# Designing an antibody Fv against an XRE family transcriptional regulator

The target was an XRE family transcriptional regulator from Lactobacillaceae.

Target sequence: MVAITINQSYLDRVGRLIGDIYAAQMKEKEVYEYLGVSKTTWMNVKSGLAGQNTINRVLNGAETYVAGVLNERRKQIN

Starting Fv, with VH and VL each numbered sequentially: VH: QVQLVQSGAEVKKPGASVKVSCKASGYTFTDYSIHWVRQAPGQGLEWMGYIIPLDGDAKYNEKFKGKATMTSDTSASTAYMELSSLRSDDTAVYYCARFKKPTPGDKEYWGQGTTVTVSS VL: DIVMTQSPSTLSASVGDRVTITCKASQSIYRVLAWYQQKPGKAPKLLISDATRLQSGVPSRFSGSGSGTEFTLTISSLQPDDFATYFCQQLRKLPYTFGQGTKLEIK

This is the structural model for those sequences.
């Protein structure tokens, strides 16, 4: 197991992602299931207890997915 | 190159079990889940569930809980699906697949399918 | 479960025709919809992801549109290679259900 150094920038990134999931009216479960990621791996990524490759894949994938949903919601409101 | 190669066709009697394999190559096996999809003769596609090789967790379509068991062997880069207590309506082609993620350039790959025939 | 309903179930068309296949979801799936083509004896082939994203190697005559609950696959000028069965699939919530399929036949 390879852990990364947790810093405020990492915590801010995770916090923004969680906030975006909420703003999209999604559940975290919908996100990590779509990514093919277990709940345990998702929790480890959020707390920095996963390897860098796993963190990069999961956070990049989640951010991409959630941004797409938020863009659709913005269009629907107008 | 990414490939999913499934085990060969099976003919079984009612009440037996069968274990279908799906050998992955050309990518890091633990980076993706493996999904299972069935297709009965002349019918549509039905999503059964997936296995997550990274930690062995599986998610099932409720319809197949108790029927299907999905596992993986990371050292062999192989996913398995076992069907228990086979009935004639379990006759189908069973596919494994690595579904596309939202990452740009990512692709989707399917195994060739495994025909399971259950006849008395 | 999110029910995906395709229409029509069977479509007869001639080479050169513009064809449209519709998929309706029983609840919003945002744009998290895939379109597949399947020929007899072969695995499904992904044509379009995220409702509109054409996959590499898929001819540009294929296009997808829609969001929320209604989605459309269009083939702008039908070719002989396009006679197949088409499926939609939602990927918002487990179970990741498919539509029942649309068989595109030669007239």
């Amino acid at each position: 197991m390879v852990a990364i150094t947790i810093n405020q920038s990492y915590l801010d990134r995770v916090g923004r992602l969680i906030g975006d999931i909420y703003a999209a009216q999604m559940k975290e479960k919908e996100v990590y299931e779509y990514l093919g990621v277990s709940k345990t791996t998702w929790m480890n990524v959020k707390s920095g207890l996963a390897g860098q490759n796993t963190i990069n894949r999961v956070l990049n994938g989640a951010e991409t997915y959630v941004a797409g949903v938020l863009n659709e919601r913005r269009k629907q409101i107008n | 190159q990414v490939q999913l190669v499934q085990s060969g066709a099976e003919v079984k009697k009612p009440g037996a079990s069968v274990k279908v394999s799906c050998k992955a190559s050309g990518y890091t096996f633990t980076d993706y889940s493996i999904h299972w999809v069935r297709q009965a003769p002349g019918q549509g596609l039905e999503w059964m569930g997936y296995i997550i090789p990274l930690d062995g967790d599986a998610k099932y379509n409720e319809k197949f809980k108790g029927k299907a068991t999905m596992t993986s062997d990371t050292s062999a880069s192989t996913a398995y699906m076992e069907l228990s207590s086979l009935r004639s309506d379990d006759t189908a082609v069973y596919y494994c697949a690595r579904f596309k993620k939202p990452t740009p350039g990512d692709k989707e790959y399917w195994g060739q399918g495994t025909t399971v025939t259950v006849s008395s | 479960d999110i029910v995906m309903t395709q229409s029509p179930s069977t479509l007869s068309a001639s080479v050169g025709d513009r064809v449209t296949i519709t998929c309706k979801a029983s609840q919003s799936i945002y744009r998290v919809l895939a379109w597949y083509q399947q020929k007899p004896g072969k695995a499904p082939k992904l044509l379009i992801s995220d409702a509109t994203r054409l996959q590499s190697g898929v001819p540009s005559r294929f296009s997808g549109s829609g969001s929320g609950t209604e989605f459309t696959l269009t083939i702008s000028s039908l070719q002989p290679d396009d006679f197949a069965t088409y499926f939609c699939q939602q990927l918002r919530k487990l179970p990741y259900t498919f539509g029942q399929g649309t068989k595109l036949e030669i007239k």

All structures and binding outcomes described here were predicted by a computational model rather than measured.

Trial 1. VH Ile52→Asp, in CDR-H2, greatly underperformed the starting design in silico. The isoleucine had rested against a target loop made of Gly36, Val37 and Ser38. With aspartate there, the model could not place the Fv on the target with confidence. Trading a branched hydrocarbon for a short, charged group probably removed useful packing. The starting design remained the baseline.

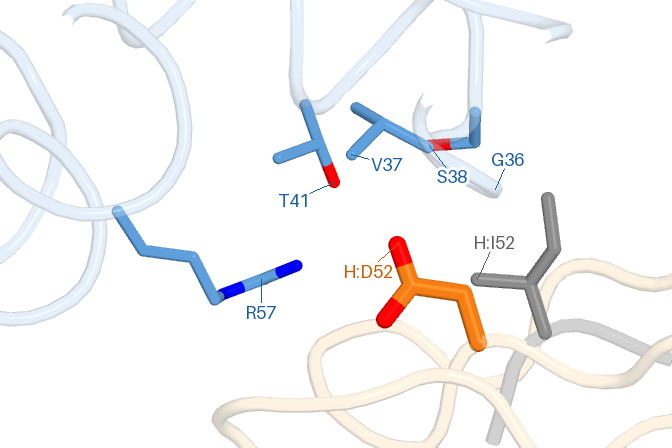
VH Ile52→Asp near target Gly36, Val37, Ser38 and Arg57, with the old side chain gray, the new one orange and target residues blue. Dashes in these pictures mark polar contacts in a single prediction; the text counts only contacts that most of the models share.

Trial 2. VH Ser33→Gln, in CDR-H1, produced a large predicted loss. The small serine had only grazed target Gly36, and the glutamine variant gave no reliable binding geometry. One plausible reading is that the longer side chain had no room beside the target loop. A residue that makes little contact does not necessarily mark space that can be filled.

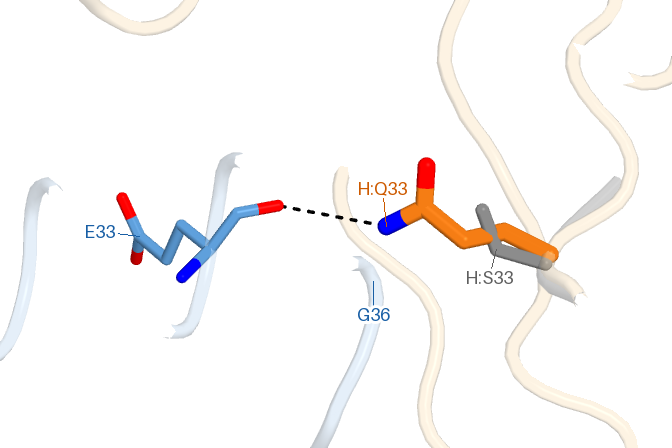
VH Ser33→Gln beside target Glu33 and Gly36.

Trial 3. VH Thr103→Glu, in CDR-H3, outperformed the baseline in silico. Threonine had made no consistent contact with the target, whereas glutamate formed a hydrogen bond to the backbone of target Gly61, in a helix. Its greater reach probably made this possible. Elsewhere, VH Tyr50 settled against target Gly36, VH Pro102 met target Tyr65, and VL Arg31 gained a hydrogen bond to the backbone of target Gly68, so the benefit may have extended across the interface. The change was carried forward into the baseline.

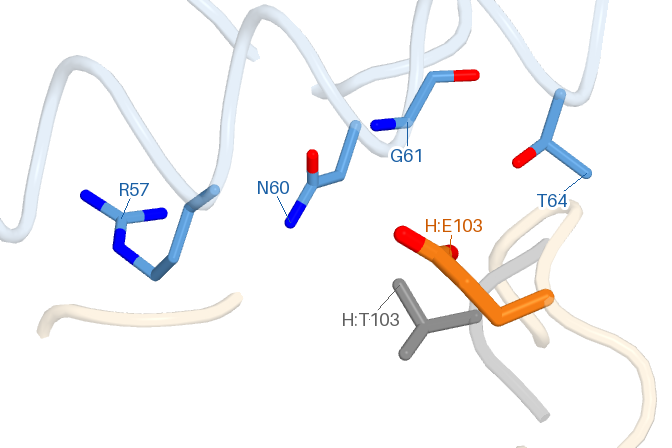
VH Thr103→Glu with target Arg57, Asn60, Gly61 and Thr64.

Trial 4. VH Ile52→Asp, now made alongside VH Glu103, was predicted to bind more weakly than the baseline. Aspartate kept contact with target Gly36 and formed a salt bridge with target Arg57, but gave up target Val37 and Ser38. VH Thr30 and Ser33 gained hydrogen bonds to target Arg57 and Gly36, respectively, and VH Lys101 no longer sat near the like charge of that arginine. However, VH Asp31 lost its own salt bridge and packing with target Arg57. The new ion pair therefore seems to have replaced an existing one at the cost of loop contact.

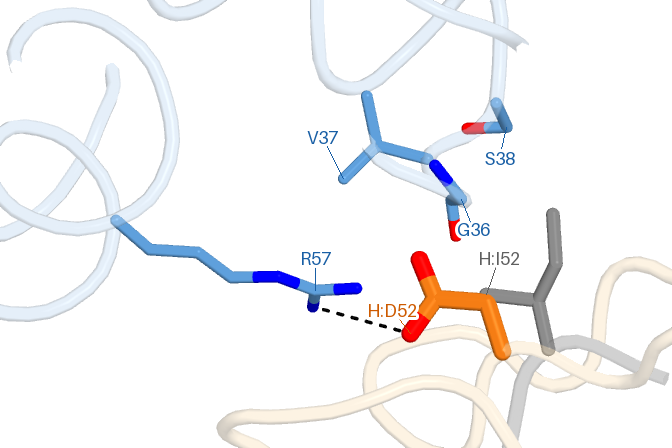
VH Ile52→Asp among target Gly36, Val37, Ser38 and Arg57.

Trial 5. VL Arg92→Ser, in CDR-L3, left the design far less likely to bind, by the model. Arginine had lain against target Glu30, a helix residue, and formed a salt bridge with it. No dependable complex emerged with serine, which is neutral and much shorter. Losing both charge and reach toward this acidic site was the likely cause.

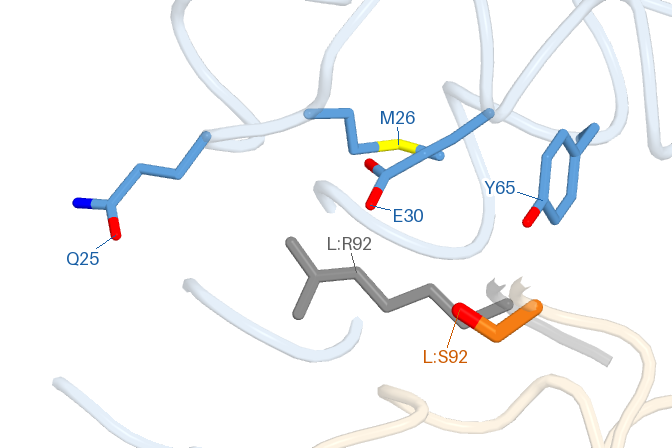
VL Arg92→Ser near target Gln25, Met26, Glu30 and Tyr65.

Trial 6. For VL Val32→Tyr, in CDR-L1, the predicted effect was strongly negative. Valine had nestled against the aromatic side chains of target Tyr34 and Tyr65. After the change, the model found no convincing way to dock the Fv. Aromatic rings can pair well when there is space, but this spot probably accommodated only a compact group.

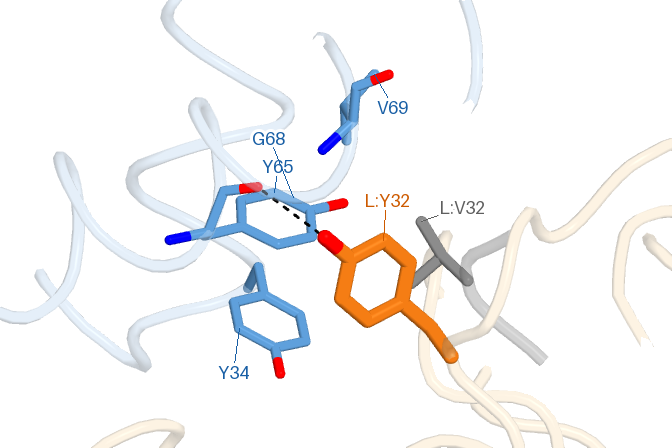
VL Val32→Tyr beside target Tyr34, Tyr65, Gly68 and Val69.

Trial 7. VL Arg31→Phe, in CDR-L1, was predicted to bind much more weakly. Arginine had touched target Gly68 and Glu72 and hydrogen-bonded to the backbone of that glycine. Phenylalanine instead lay against target Tyr65, Gly68 and Val69, with neither the hydrogen bond nor the glutamate contact. The added nonpolar contact did not compensate, which suggests that a polar side chain better suited this stretch of helix.

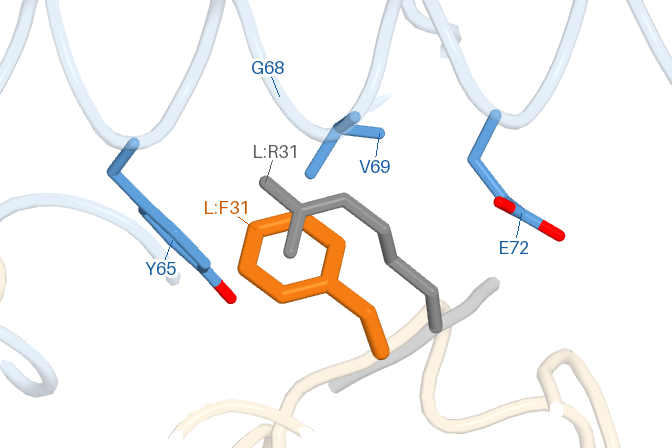
VL Arg31→Phe with target Tyr65, Gly68, Val69 and Glu72.

Trial 8. VH Ala58→Thr, in CDR-H2, underperformed the baseline in silico. Neither residue touched the target consistently, so direct contacts did not explain the result. VH Tyr50 lost its hydrogen bond to the backbone of target Glu33 and its contact with target Gly36, while VL Arg31 gained a salt bridge with target Glu72. The branched threonine may have disturbed the way CDR-H2 presented its tyrosine.

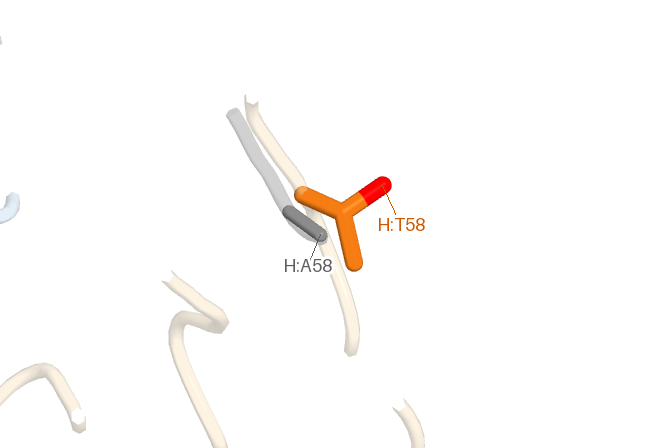
VH Ala58→Thr, with no target residue close enough to be drawn.

Trial 9. VH Ile52→Asn brought a large predicted loss. Isoleucine had covered target Gly36, Val37 and Ser38, but with asparagine the position of the Fv became uncertain. Asparagine is about the size of aspartate and has no charge, so negative charge alone was unlikely to explain the earlier losses here. The missing nonpolar surface offered a better common explanation.

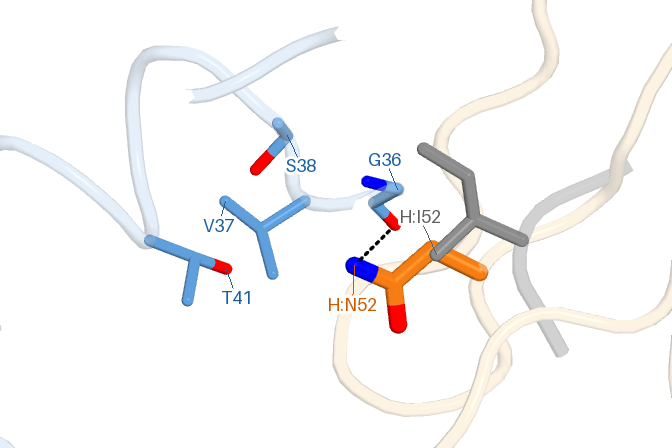
VH Ile52→Asn near target Gly36, Val37, Ser38 and Thr41.

Trial 10. With VL Arg92→Lys, the design was less likely to bind, by the model. Lysine preserved the salt bridge with target Glu30 but not the close packing that arginine had made against it. The loss was milder than with serine. Positive charge thus appeared to supply part of what this position needed, with arginine's broad, flat guanidinium group probably adding a better fit.

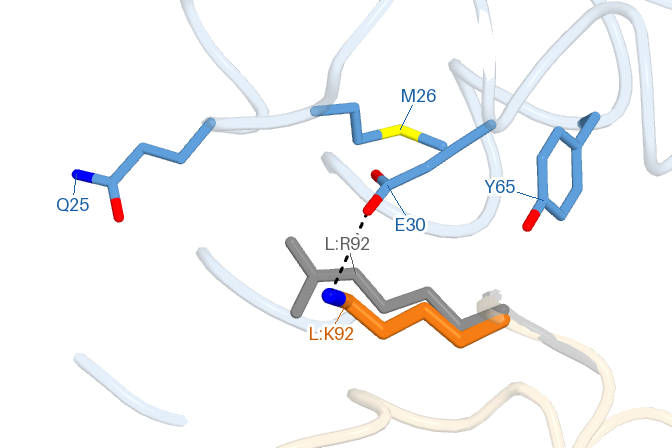
VL Arg92→Lys beside target Gln25, Met26, Glu30 and Tyr65.

Trial 11. VH Pro102→Phe, in CDR-H3, underperformed in silico by a wide margin. Proline had fitted against target Tyr34, Leu35, Thr64 and Tyr65, and phenylalanine kept all but the leucine. VH Lys59 gained a salt bridge with target Glu33, as did VL Arg31 with target Glu72. Meanwhile, VL Arg31 lost its hold on target Gly68, and the framework residue VL Ser67 lost a hydrogen bond to target Gln76. These scattered differences suggest that the large ring shifted the seating of the Fv. Removing proline may also have loosened the loop.

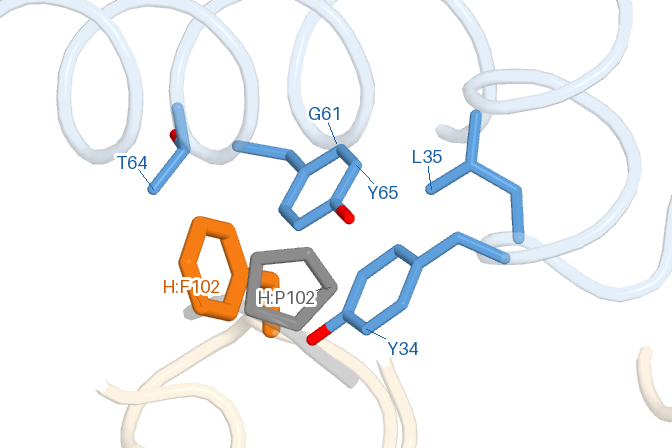
VH Pro102→Phe among target Tyr34, Leu35, Gly61, Thr64 and Tyr65.

Trial 12. VH Pro102→Tyr had a strongly negative predicted effect. Where proline had been tucked against target Tyr34, Leu35, Thr64 and Tyr65, tyrosine yielded no trustworthy arrangement to inspect. Taken together, the two aromatic substitutions suggested that this largely nonpolar patch favored proline's small size, its restricted backbone, or both.

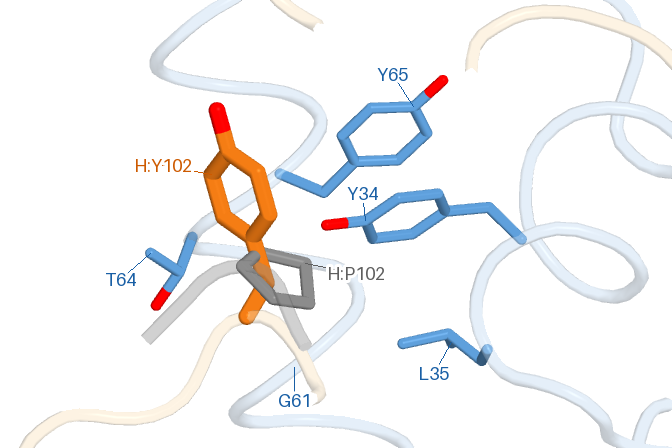
VH Pro102→Tyr with target Tyr34, Leu35, Gly61, Thr64 and Tyr65.

Trial 13. VL Arg31→Asn was predicted to bind more tightly than the baseline. Asparagine stayed against target Glu72 but gave up arginine's packing and backbone hydrogen bond at target Gly68. Nothing new was gained, so the contacts did not account for the improvement. A short polar side chain may simply have been easier to accommodate than a long, flexible one. This change joined VH Glu103 in the baseline.

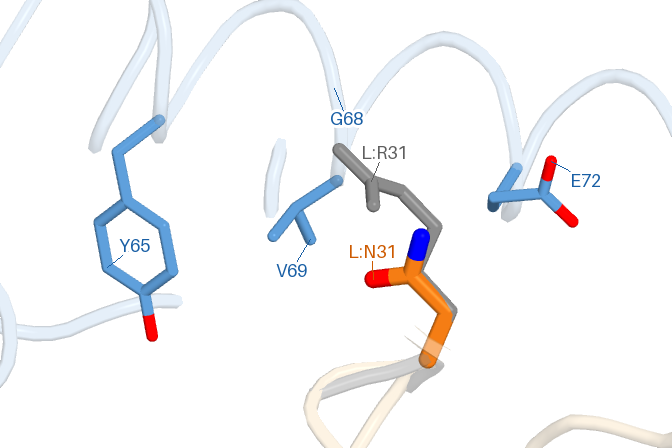
VL Arg31→Asn near target Tyr65, Gly68, Val69 and Glu72.

Trial 14. VH Ile52→Arg made binding far less likely, by the model. The isoleucine's fit against target Gly36, Val37 and Ser38 gave way to a complex that could not be confidently modelled. Acidic, neutral polar and basic replacements had now all fared poorly, strengthening the inference that this loop preferred a nonpolar partner of moderate size.

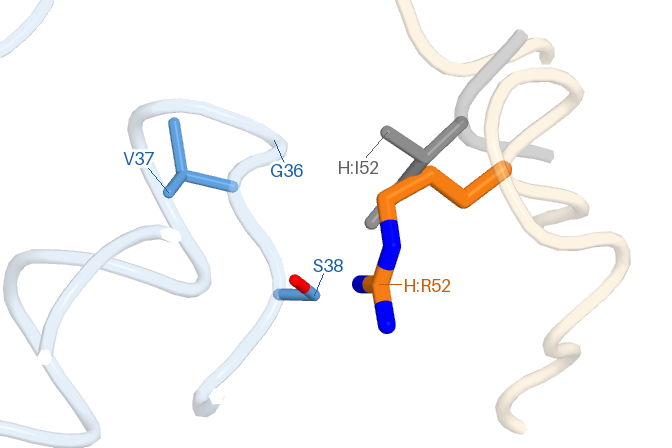
VH Ile52→Arg beside target Gly36, Val37 and Ser38.

Trial 15. VL Tyr30→Ser, in CDR-L1, left predicted binding about unchanged. Tyrosine had leaned on target Met26 and Val69 and hydrogen-bonded to target Glu30 and the backbone of target Gln25. Serine only brushed the valine. Its neighbors adjusted, however: VL Arg92 shifted its packing from target Glu30 to Met26, and VL Lys93 gained a salt bridge with target Glu30. That rearrangement may have offset the loss of a seemingly important side chain. The baseline kept tyrosine.

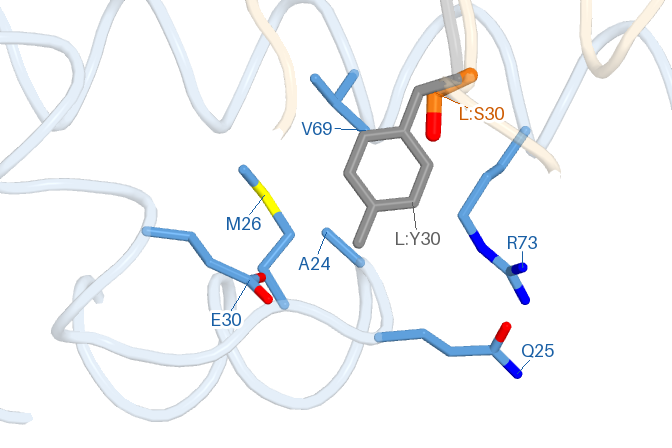
VL Tyr30→Ser with target Gln25, Met26, Glu30 and Val69.

Trial 16. VL Arg92→Asn resulted in a large predicted loss. Arginine's salt bridge and close fit with target Glu30 were replaced by glancing contact with target Glu30 and Tyr65. VL Tyr30 also lost its contact with target Met26 and its hydrogen bond to target Glu30. Like serine, asparagine is short and neutral, which again pointed to a need for length and positive charge.

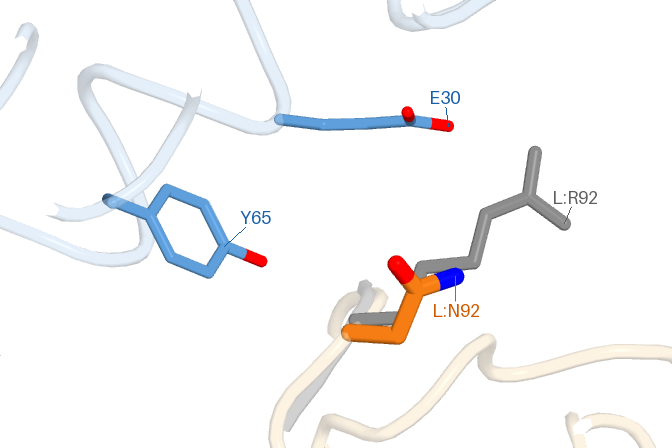
VL Arg92→Asn near target Glu30 and Tyr65.

Trial 17. VL Asn31→Val was predicted to bind more weakly. Both side chains sat against target Glu72, and the only contact lost was on the other chain, a backbone hydrogen bond between VH Asp31 and target Arg57. Local contacts therefore explained little. Still, valine and phenylalanine had each underperformed a polar residue here, consistent with a hydrophobic group being a poor neighbor for the glutamate.

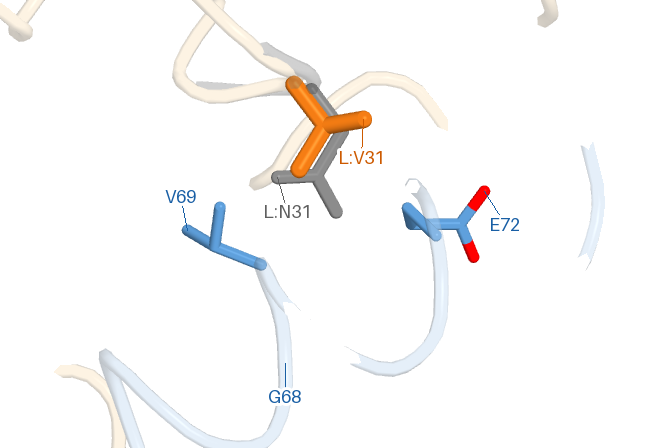
VL Asn31→Val beside target Gly68, Val69 and Glu72.

The best design overall carried VH Thr103→Glu and VL Arg31→Asn. It far outperformed the starting design in silico, and its interface was predicted with confidence.

Final Fv: VH: QVQLVQSGAEVKKPGASVKVSCKASGYTFTDYSIHWVRQAPGQGLEWMGYIIPLDGDAKYNEKFKGKATMTSDTSASTAYMELSSLRSDDTAVYYCARFKKPEPGDKEYWGQGTTVTVSS VL: DIVMTQSPSTLSASVGDRVTITCKASQSIYNVLAWYQQKPGKAPKLLISDATRLQSGVPSRFSGSGSGTEFTLTISSLQPDDFATYFCQQLRKLPYTFGQGTKLEIK

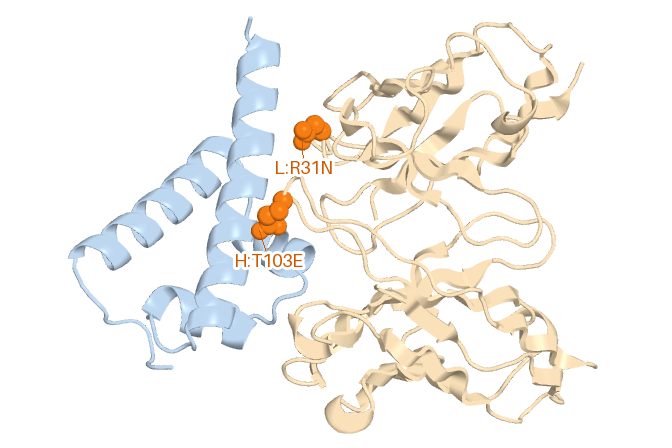
The final complex, with the target pale blue, the Fv pale orange, and the side chains from VH Thr103→Glu and VL Arg31→Asn as orange spheres.

Against this target, the predictions favored an interface carried by compact nonpolar side chains: VH Ile52 on the target loop from Gly36 to Ser38, VH Pro102 against target Tyr34, Leu35, Thr64 and Tyr65, and VL Val32 against the same tyrosines. They also favored a long, positive side chain at VL 92 facing target Glu30, with arginine ahead of lysine. Glutamate was preferred to threonine at VH 103, where it reached the backbone of target Gly61, and the small, polar asparagine did best at VL 31, beside target Glu72.

Further polar contacts in the final model were never tested by substitution. VH Asp31 paired with target Arg57, VH Asp55 hydrogen-bonded to target Ser38 and Thr41, and VH Tyr50 and VL Tyr96 engaged the target backbone around Glu33. VL 30 was tolerant, accepting serine about as well as tyrosine.

The predictions disfavored polar or charged residues at VH 52, aromatic bulk at VH 102 and VL 32, short neutral residues at VL 92, and hydrophobic residues at VL 31. They also favored keeping VH Ser33 and Ala58 small, although only one replacement was tried at each.